# Minibinder design against a peptidoglycan binding-like domain

The target is a peptidoglycan binding-like domain-containing protein from Alphaproteobacteria.

Target sequence: MPLRSQLFRDDARLQGCLVEDRWHVTPGSAGDYVHRIQVALMQLDGLRIDAGELAAKRYGTSTAAAVLQFKQNRDIVNRAYQTQADDIVGKMTIAALDEEMLEAERSRTITSETHICSFDQKSDFEV

Starting binder: DFLEDFRRFLRFMARILEQMAEDYRQRVREEVAQVREQAAGLSEADRANAVAQQRAYLRLQYELDLQDGVRLQIQNFREYMERKRRREEEEQQ

A model of the two together, with the target as the first chain:
Amino acid sequence: MPLRSQLFRDDARLQGCLVEDRWHVTPGSAGDYVHRIQVALMQLDGLRIDAGELAAKRYGTSTAAAVLQFKQNRDIVNRAYQTQADDIVGKMTIAALDEEMLEAERSRTITSETHICSFDQKSDFEV
Amino acid sequence: DFLEDFRRFLRFMARILEQMAEDYRQRVREEVAQVREQAAGLSEADRANAVAQQRAYLRLQYELDLQDGVRLQIQNFREYMERKRRREEEEQQ
Repeated sequence: MPLRSQLFRDDARLQGCLVEDRWHVTPGSAGDYVHRIQVALMQLDGLRIDAGELAAKRYGTSTAAAVLQFKQNRDIVNRAYQTQADDIVGKMTIAALDEEMLEAERSRTITSETHICSFDQKSDFEV
Repeated sequence: DFLEDFRRFLRFMARILEQMAEDYRQRVREEVAQVREQAAGLSEADRANAVAQQRAYLRLQYELDLQDGVRLQIQNFREYMERKRRREEEEQQ
């Protein structure tokens, strides 16, 4: 099942993270996909990300600590390989982030699709 | 014809984007003020960080909303032009 949240659904790198272990996201990564993870961590659990890492969109020490804390808060452990959570965003973590972000987005009326006029020659486009 | 429809579409898009920008600015004012109040017991550094994190979140959400909004309206314009084309073909029978 693909990522569905507005935050994640259009990011091809994170779609790969959901389906293949080799695409998991680890310390040292940088880019827009890291920034989306950082935003989710801050929004969902209020976790602190160092301003330098946030500005650089870099998965550094504070991002790694926030990932670990999020996983601990939800007991996210791949029992096939581990006995405790680590600081890596794999399939289980990105799926949990996406599900929770989707729910948060639904609770917040950010999009105006229900309130916004659609383009149509017959609509209230203008007078 | 196509050019007139496209000009109308561009004017419509300009209004939508302007409204989204105003809504975003208002939301930033409101939510940053709220975060500052909630962080009143923190150090100046921790309060500044909380504000910076809220601003980063709001900006990313606004950028994604713009992306979704533009994509939706381009699709609506394409569907409008297709309905018009079909109507013109039916009139030729």

All structures and outcomes here are computed predictions, assessed at the binding interface, rather than measurements.

## The M42 and F119 regions

Trial 1 combines Q53R+L64M+N76K and ranks far lower than the starting design, which serves as the template. In the template, Q53 rests against target M42 and L54 and hydrogen-bonds to the backbone of L47 and I49. Binder L64 lies on target Q6 and L7, and binder N76 hydrogen-bonds to target S118. The variant has no reliable placement, and no single change can be blamed.

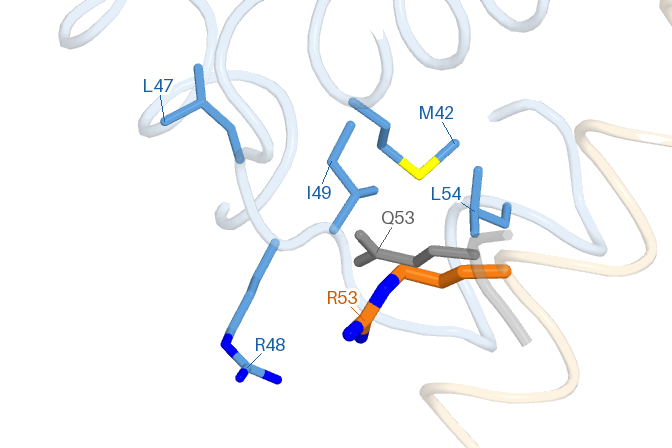
Q53R beside target M42, L47, I49 and L54, with the old side chain gray, the new one orange and target residues blue. Only one of the repeated predictions is pictured each time, with dashes for its possible hydrogen bonds; the discussion ignores those that don't recur across predictions.

In trial 2, F12L lowers predicted affinity. The phenylalanine on binder helix 1 spans target C117, S118 and F119, whereas leucine reaches only F119. Binder N76 also loses its hydrogen bond to target S118, and binder R83 its salt bridge to target D120. The broad ring may steady this whole stretch of loop.

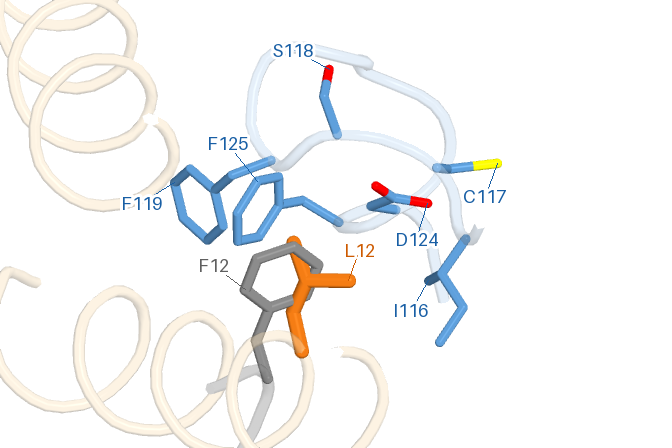
F12L beside target C117, S118 and F119.

Trial 3, F12Q, is also expected to hurt. Glutamine touches target F119 and hydrogen-bonds to the backbone of K122, but the binder shifts and its N76 releases target S118. Neither replacement covers C117 and S118, which suggests that ring coverage is worth more than the new polar contact.

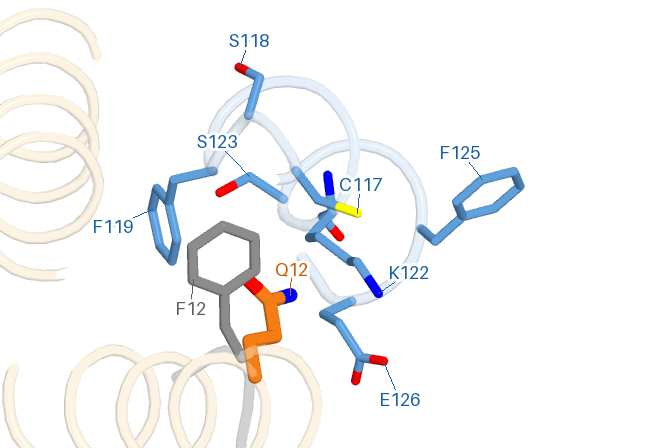
F12Q among target C117, S118, F119 and K122.

With Q53Y in trial 4, predicted affinity is far lower, and the complex cannot be modelled with confidence. Glutamine's slim amide can both donate and accept hydrogen bonds at the target's L47 and I49 backbone. A bulky, rigid tyrosine probably cannot reproduce that fit.

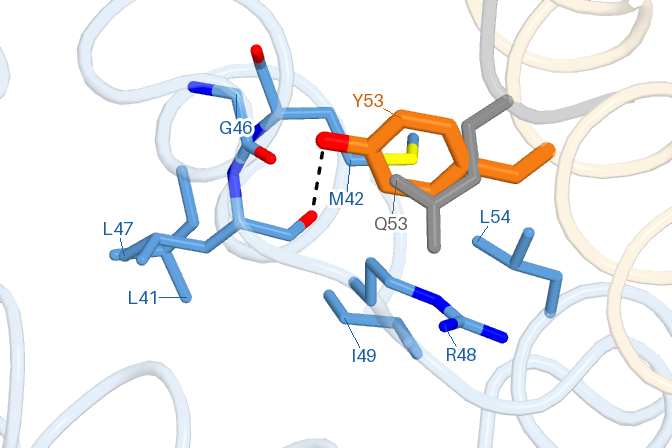
Q53Y near target M42, L47, I49 and L54.

Trial 5, R15H+Q53L, ranks far lower, again without a dependable pose. Binder R15 had lain against target F125 and bonded to its backbone, which the shorter histidine may not reach. Leucine at 53 has no polar group to offer the target backbone. The pattern points to a need for Q53's amide, though only Q53Y tests that position alone.

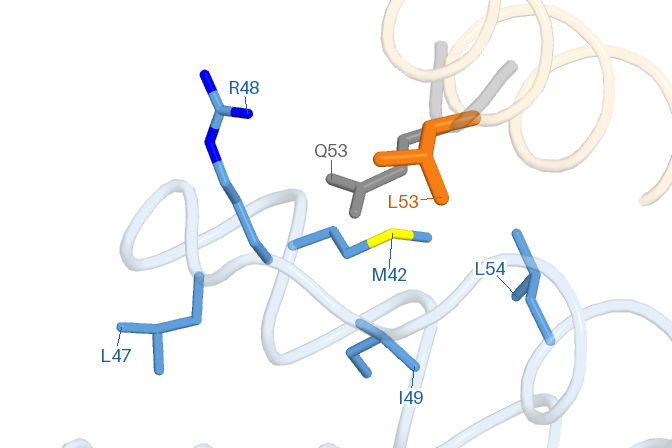
Q53L beside target M42, L47, I49 and L54.

N49D+Q73Y, trial 6, is expected to hurt badly. In the template, binder N49 touches and hydrogen-bonds to target R48, and binder Q73 bonds to the backbone of target F119. Aspartate and tyrosine each remove an amide, but with no trustworthy pose their effects cannot be separated.

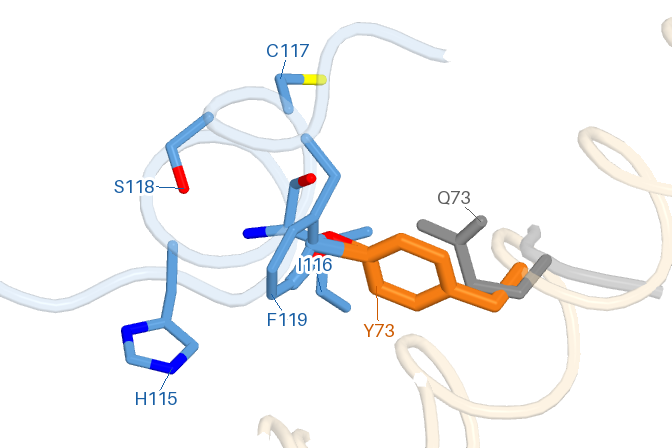
Q73Y along the target segment from H115 to F119.

## Helix 1 and the L7 patch

Trial 7 makes D23E, and predicted affinity is higher. Neither side chain holds a steady target contact, and binder Y57 loses its contact with target V39, so the contacts do not explain the gain. Glutamate generally suits a helix better than aspartate, which may help helix 1. This variant becomes the template.

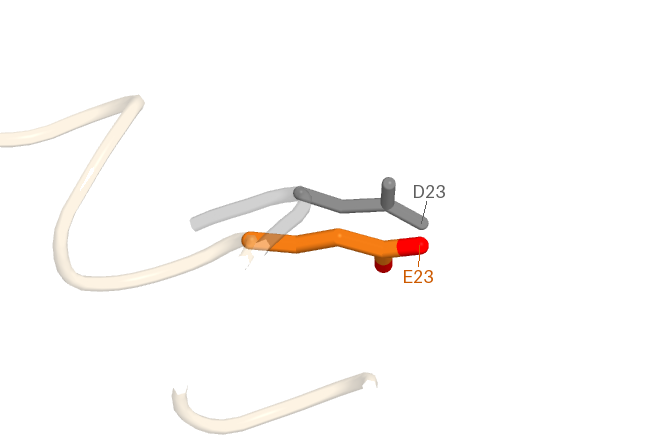
D23E, with no target residue close enough to be drawn.

In trial 8, L60I+D68F ranks far lower. Binder L60 sits against target L7, R36 and V39, while binder D68 hydrogen-bonds to target Q6 and forms a salt bridge with R9, despite the like charge of nearby D10. No convincing pose emerges. Isoleucine's branching near the backbone, the loss of the acid, or both could be responsible.

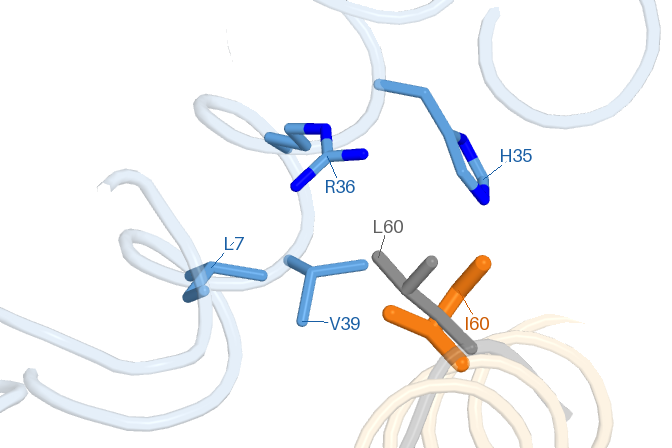
L60I near target L7, R36 and V39, with the variant laid onto the earlier design's pose.

Predicted affinity is far lower for N49F+L60F in trial 9, whose placement is uncertain. In this template, binder N49 hydrogen-bonds to the backbone of target I49 and A51, which a phenylalanine side chain cannot do. A ring at 60 may also crowd leucine's site, although neither change is tested alone.

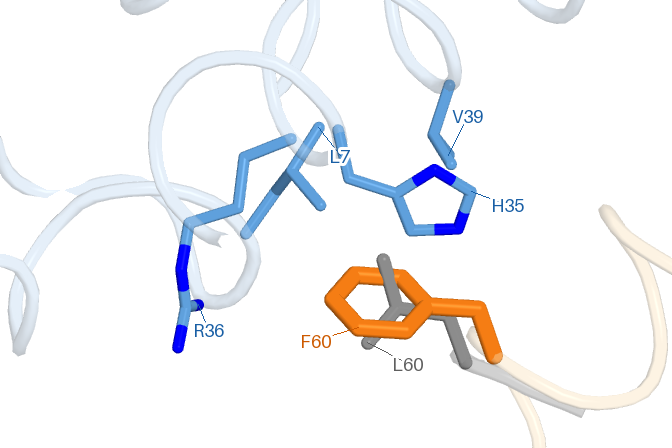
L60F beside target L7, H35, R36 and V39.

Trial 10, L64Q, is expected to hurt greatly and yields no reliable complex. Leucine lies against target Q6 and L7, with a backbone hydrogen bond to Q6. Glutamine is similar in size but polar, so this patch on the binder's helix 2 probably depends on a well-fitted nonpolar side chain.

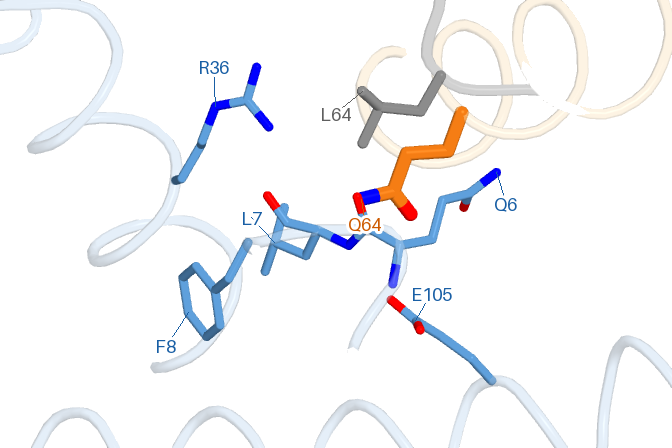
L64Q near target Q6, L7 and R36, with the variant overlaid on the earlier design's pose.

## The loop from H115 to F125

F2D+Q38R+Q73N ranks higher in trial 11 and becomes the template. Binder positions 2 and 38 make no steady target contact before or after. Q73 bonded to the backbone of target C117 and F119, whereas the shorter N73 bonds to that of H115 and C117 and rests on I116.

Binder I16 and M20 also meet target H115. In exchange, binder F12 leaves target S118, binder R71 loses its salt bridge to target D10, and binder R8 approaches the like-charged target K122. A better fit around H115 is a plausible reason for the gain, but N73 cannot be credited alone.

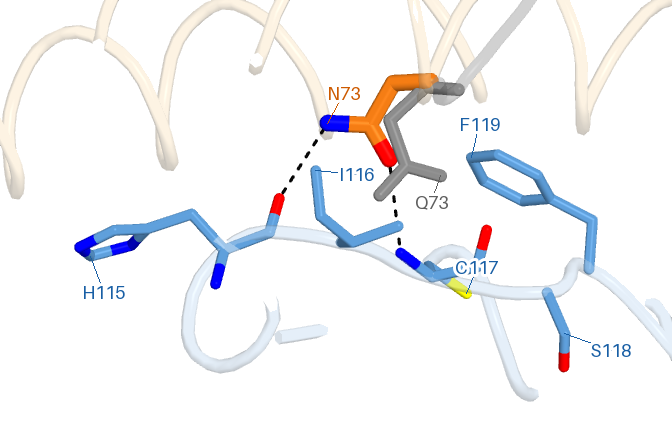
Q73N beside target H115, I116, C117 and F119.

In trial 12, F77Q lowers predicted affinity. Phenylalanine touches both target F119 and F125, while glutamine keeps only F119. Binder F12 moves from target F119 to I116, and binder L72 leaves I116. New contacts from binder R8 to target F119 and binder Q19 to target H115 apparently do not make up for the disrupted aromatic cluster.

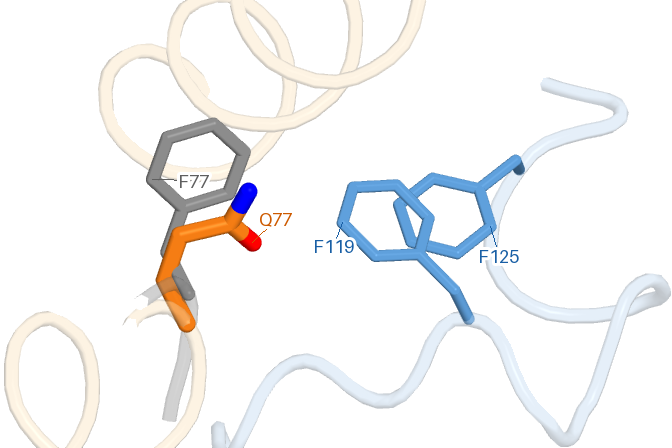
F77Q beside target F119 and F125.

Trial 13, F9V, ranks about the same, and the template stays. Valine only grazes target F119 and F125, where phenylalanine sat against F119. Farther off, binder N49 gains contact with target D50 and A51, and binder Y57 loses target V39. The ring at 9 seems more dispensable than those at 12 and 77.

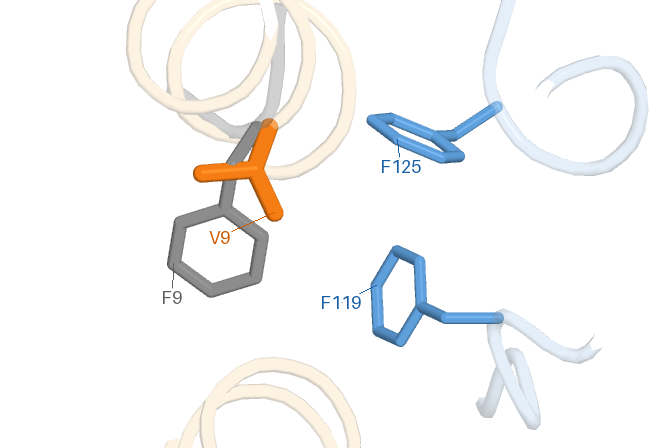
F9V near target F119 and F125.

## The middle of helix 2 and the interface edges

I16V+Y57I in trial 14 is expected to help and is carried forward as the template. Valine at 16 keeps target H115 but gives up V127. Isoleucine at 57 lies on target M42 and Q43, where tyrosine lay on V39 and Q43. Binder Q61 gains a hydrogen bond to target Q43, and binder R8 now touches target K122. A compact hydrophobic residue may seat better against this target helix, though the gain belongs to the pair.

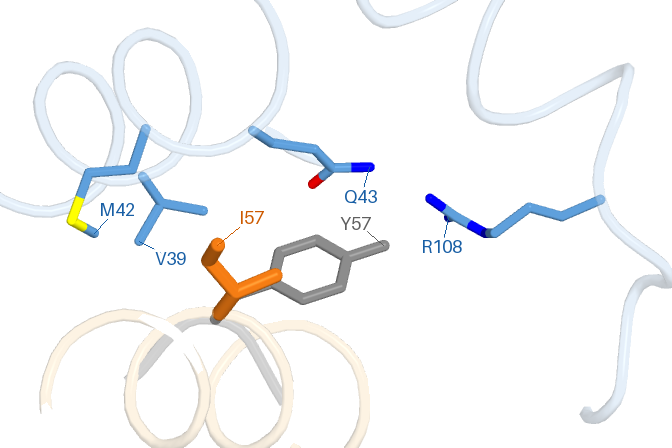
Y57I beside target V39, M42 and Q43.

Trial 15, I57A+L64E+Y80L, ranks far lower and has no credible pose. Alanine shortens the side chain facing target M42 and Q43, glutamate brings a charge to target Q6 and L7, and leucine replaces a ring that lay on target F119 and F125. The result fits the sensitivity of position 64 seen with L64Q, but any of these changes could contribute.

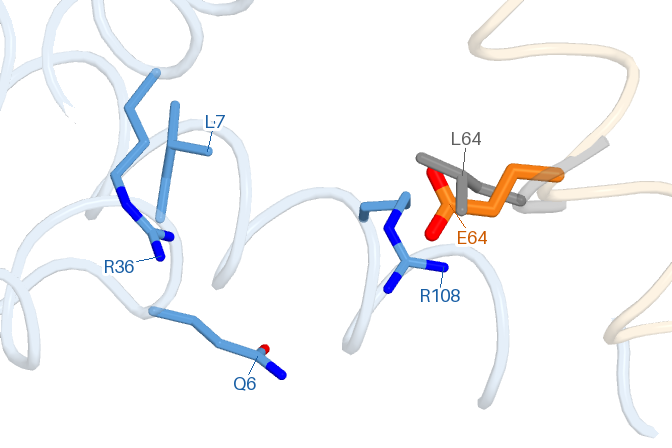
L64E near target Q6, L7 and R36.

Predicted affinity is essentially unchanged by R15L+A52M+N76Q in trial 16, so the template is kept. Leucine at 15 trades a hydrogen bond to the target F125 backbone for contact with V127. Methionine at 52 reaches target A51 and L54, whereas alanine only brushed L54. Glutamine at 76 touches target C117 and F119 but drops asparagine's bond to the C117 backbone. Binder N49 also loses its bonds to the target backbone, so added packing may be offsetting lost hydrogen bonds.

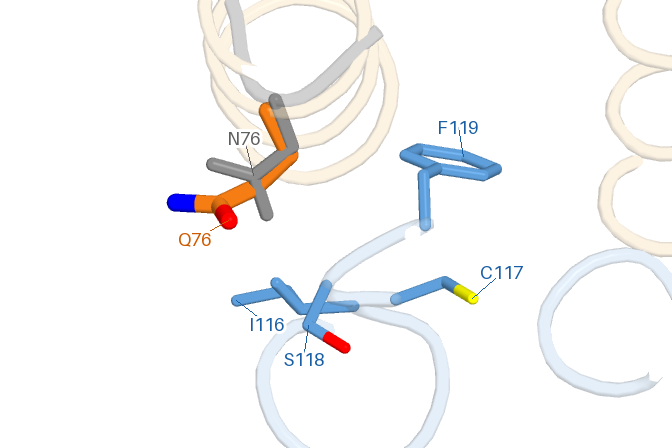
N76Q beside target C117, S118 and F119.

Trial 17, R8E+N73T, ranks about level with the template and is not adopted. Glutamate removes the like-charge pairing with target K122 but only skims D124 and F125. Threonine makes no steady contact, giving up N73's bonds to the target backbone. The binder shifts, moving its F9 from target F119 to F125 and pulling its F12 off target C117 and V16 off target H115. Relief of repulsion may balance these losses, or the N73 bonds may matter little.

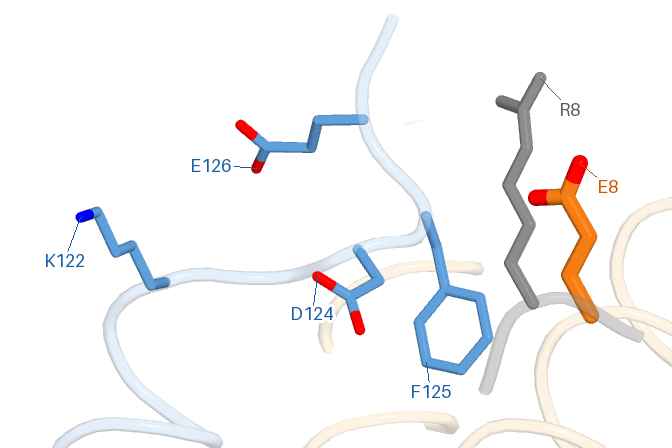
R8E near target K122, D124 and F125.

R59K in trial 18 is expected to make little difference, and the template stands. Arginine hydrogen-bonds to target H35, while lysine keeps the charge without a steady contact. That bond appears to contribute little.

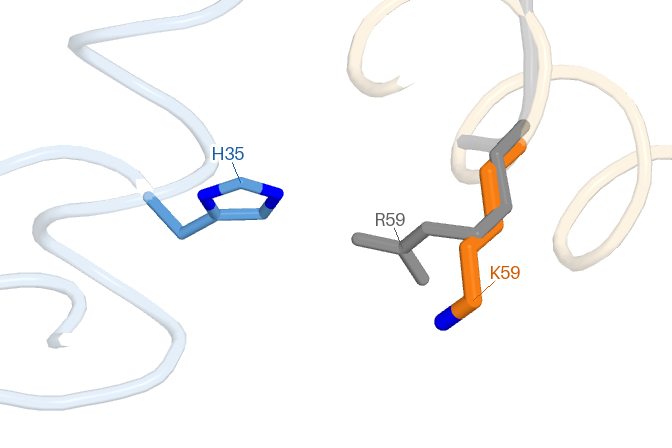
R59K near target H35.

## What the target favors

The best design comes from trial 14. It carries F2D+I16V+D23E+Q38R+Y57I+Q73N, ranks far higher than the start and has a confidently predicted interface.

Final binder: DDLEDFRRFLRFMARVLEQMAEEYRQRVREEVAQVRERAAGLSEADRANAVAQQRAILRLQYELDLQDGVRLNIQNFREYMERKRRREEEEQQ

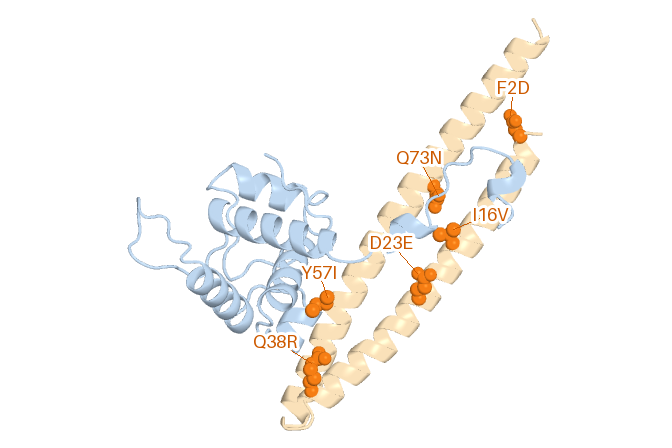
The whole final complex, with the target pale blue, the binder pale orange and side chains that differ from the start as orange spheres.

Along binder helix 2, the predictions most strongly favor Q53, whose amide meets the backbone of target L47 and I49, and L64 against target Q6 and L7. They also support a compact hydrophobic residue at 57 beside target M42 and Q43, introduced together with V16. Binder L60 and D68 are reasonable to keep, though they are changed only in combinations.

At the target loop around F119, the predictions favor aromatic rings at binder positions 12 and 77. In the best model, target H115 meets binder V16 and M20, while binder E23 hydrogen-bonds to it and binder N73 bonds to its backbone. The evidence for these contacts individually is weaker.

The changes the predictions argue against are replacing Q53, making position 64 polar, and removing the rings at 12 or 77. Binder positions 9 and 59 look tolerant, as do 8, 15, 52, 73 and 76 in certain combinations.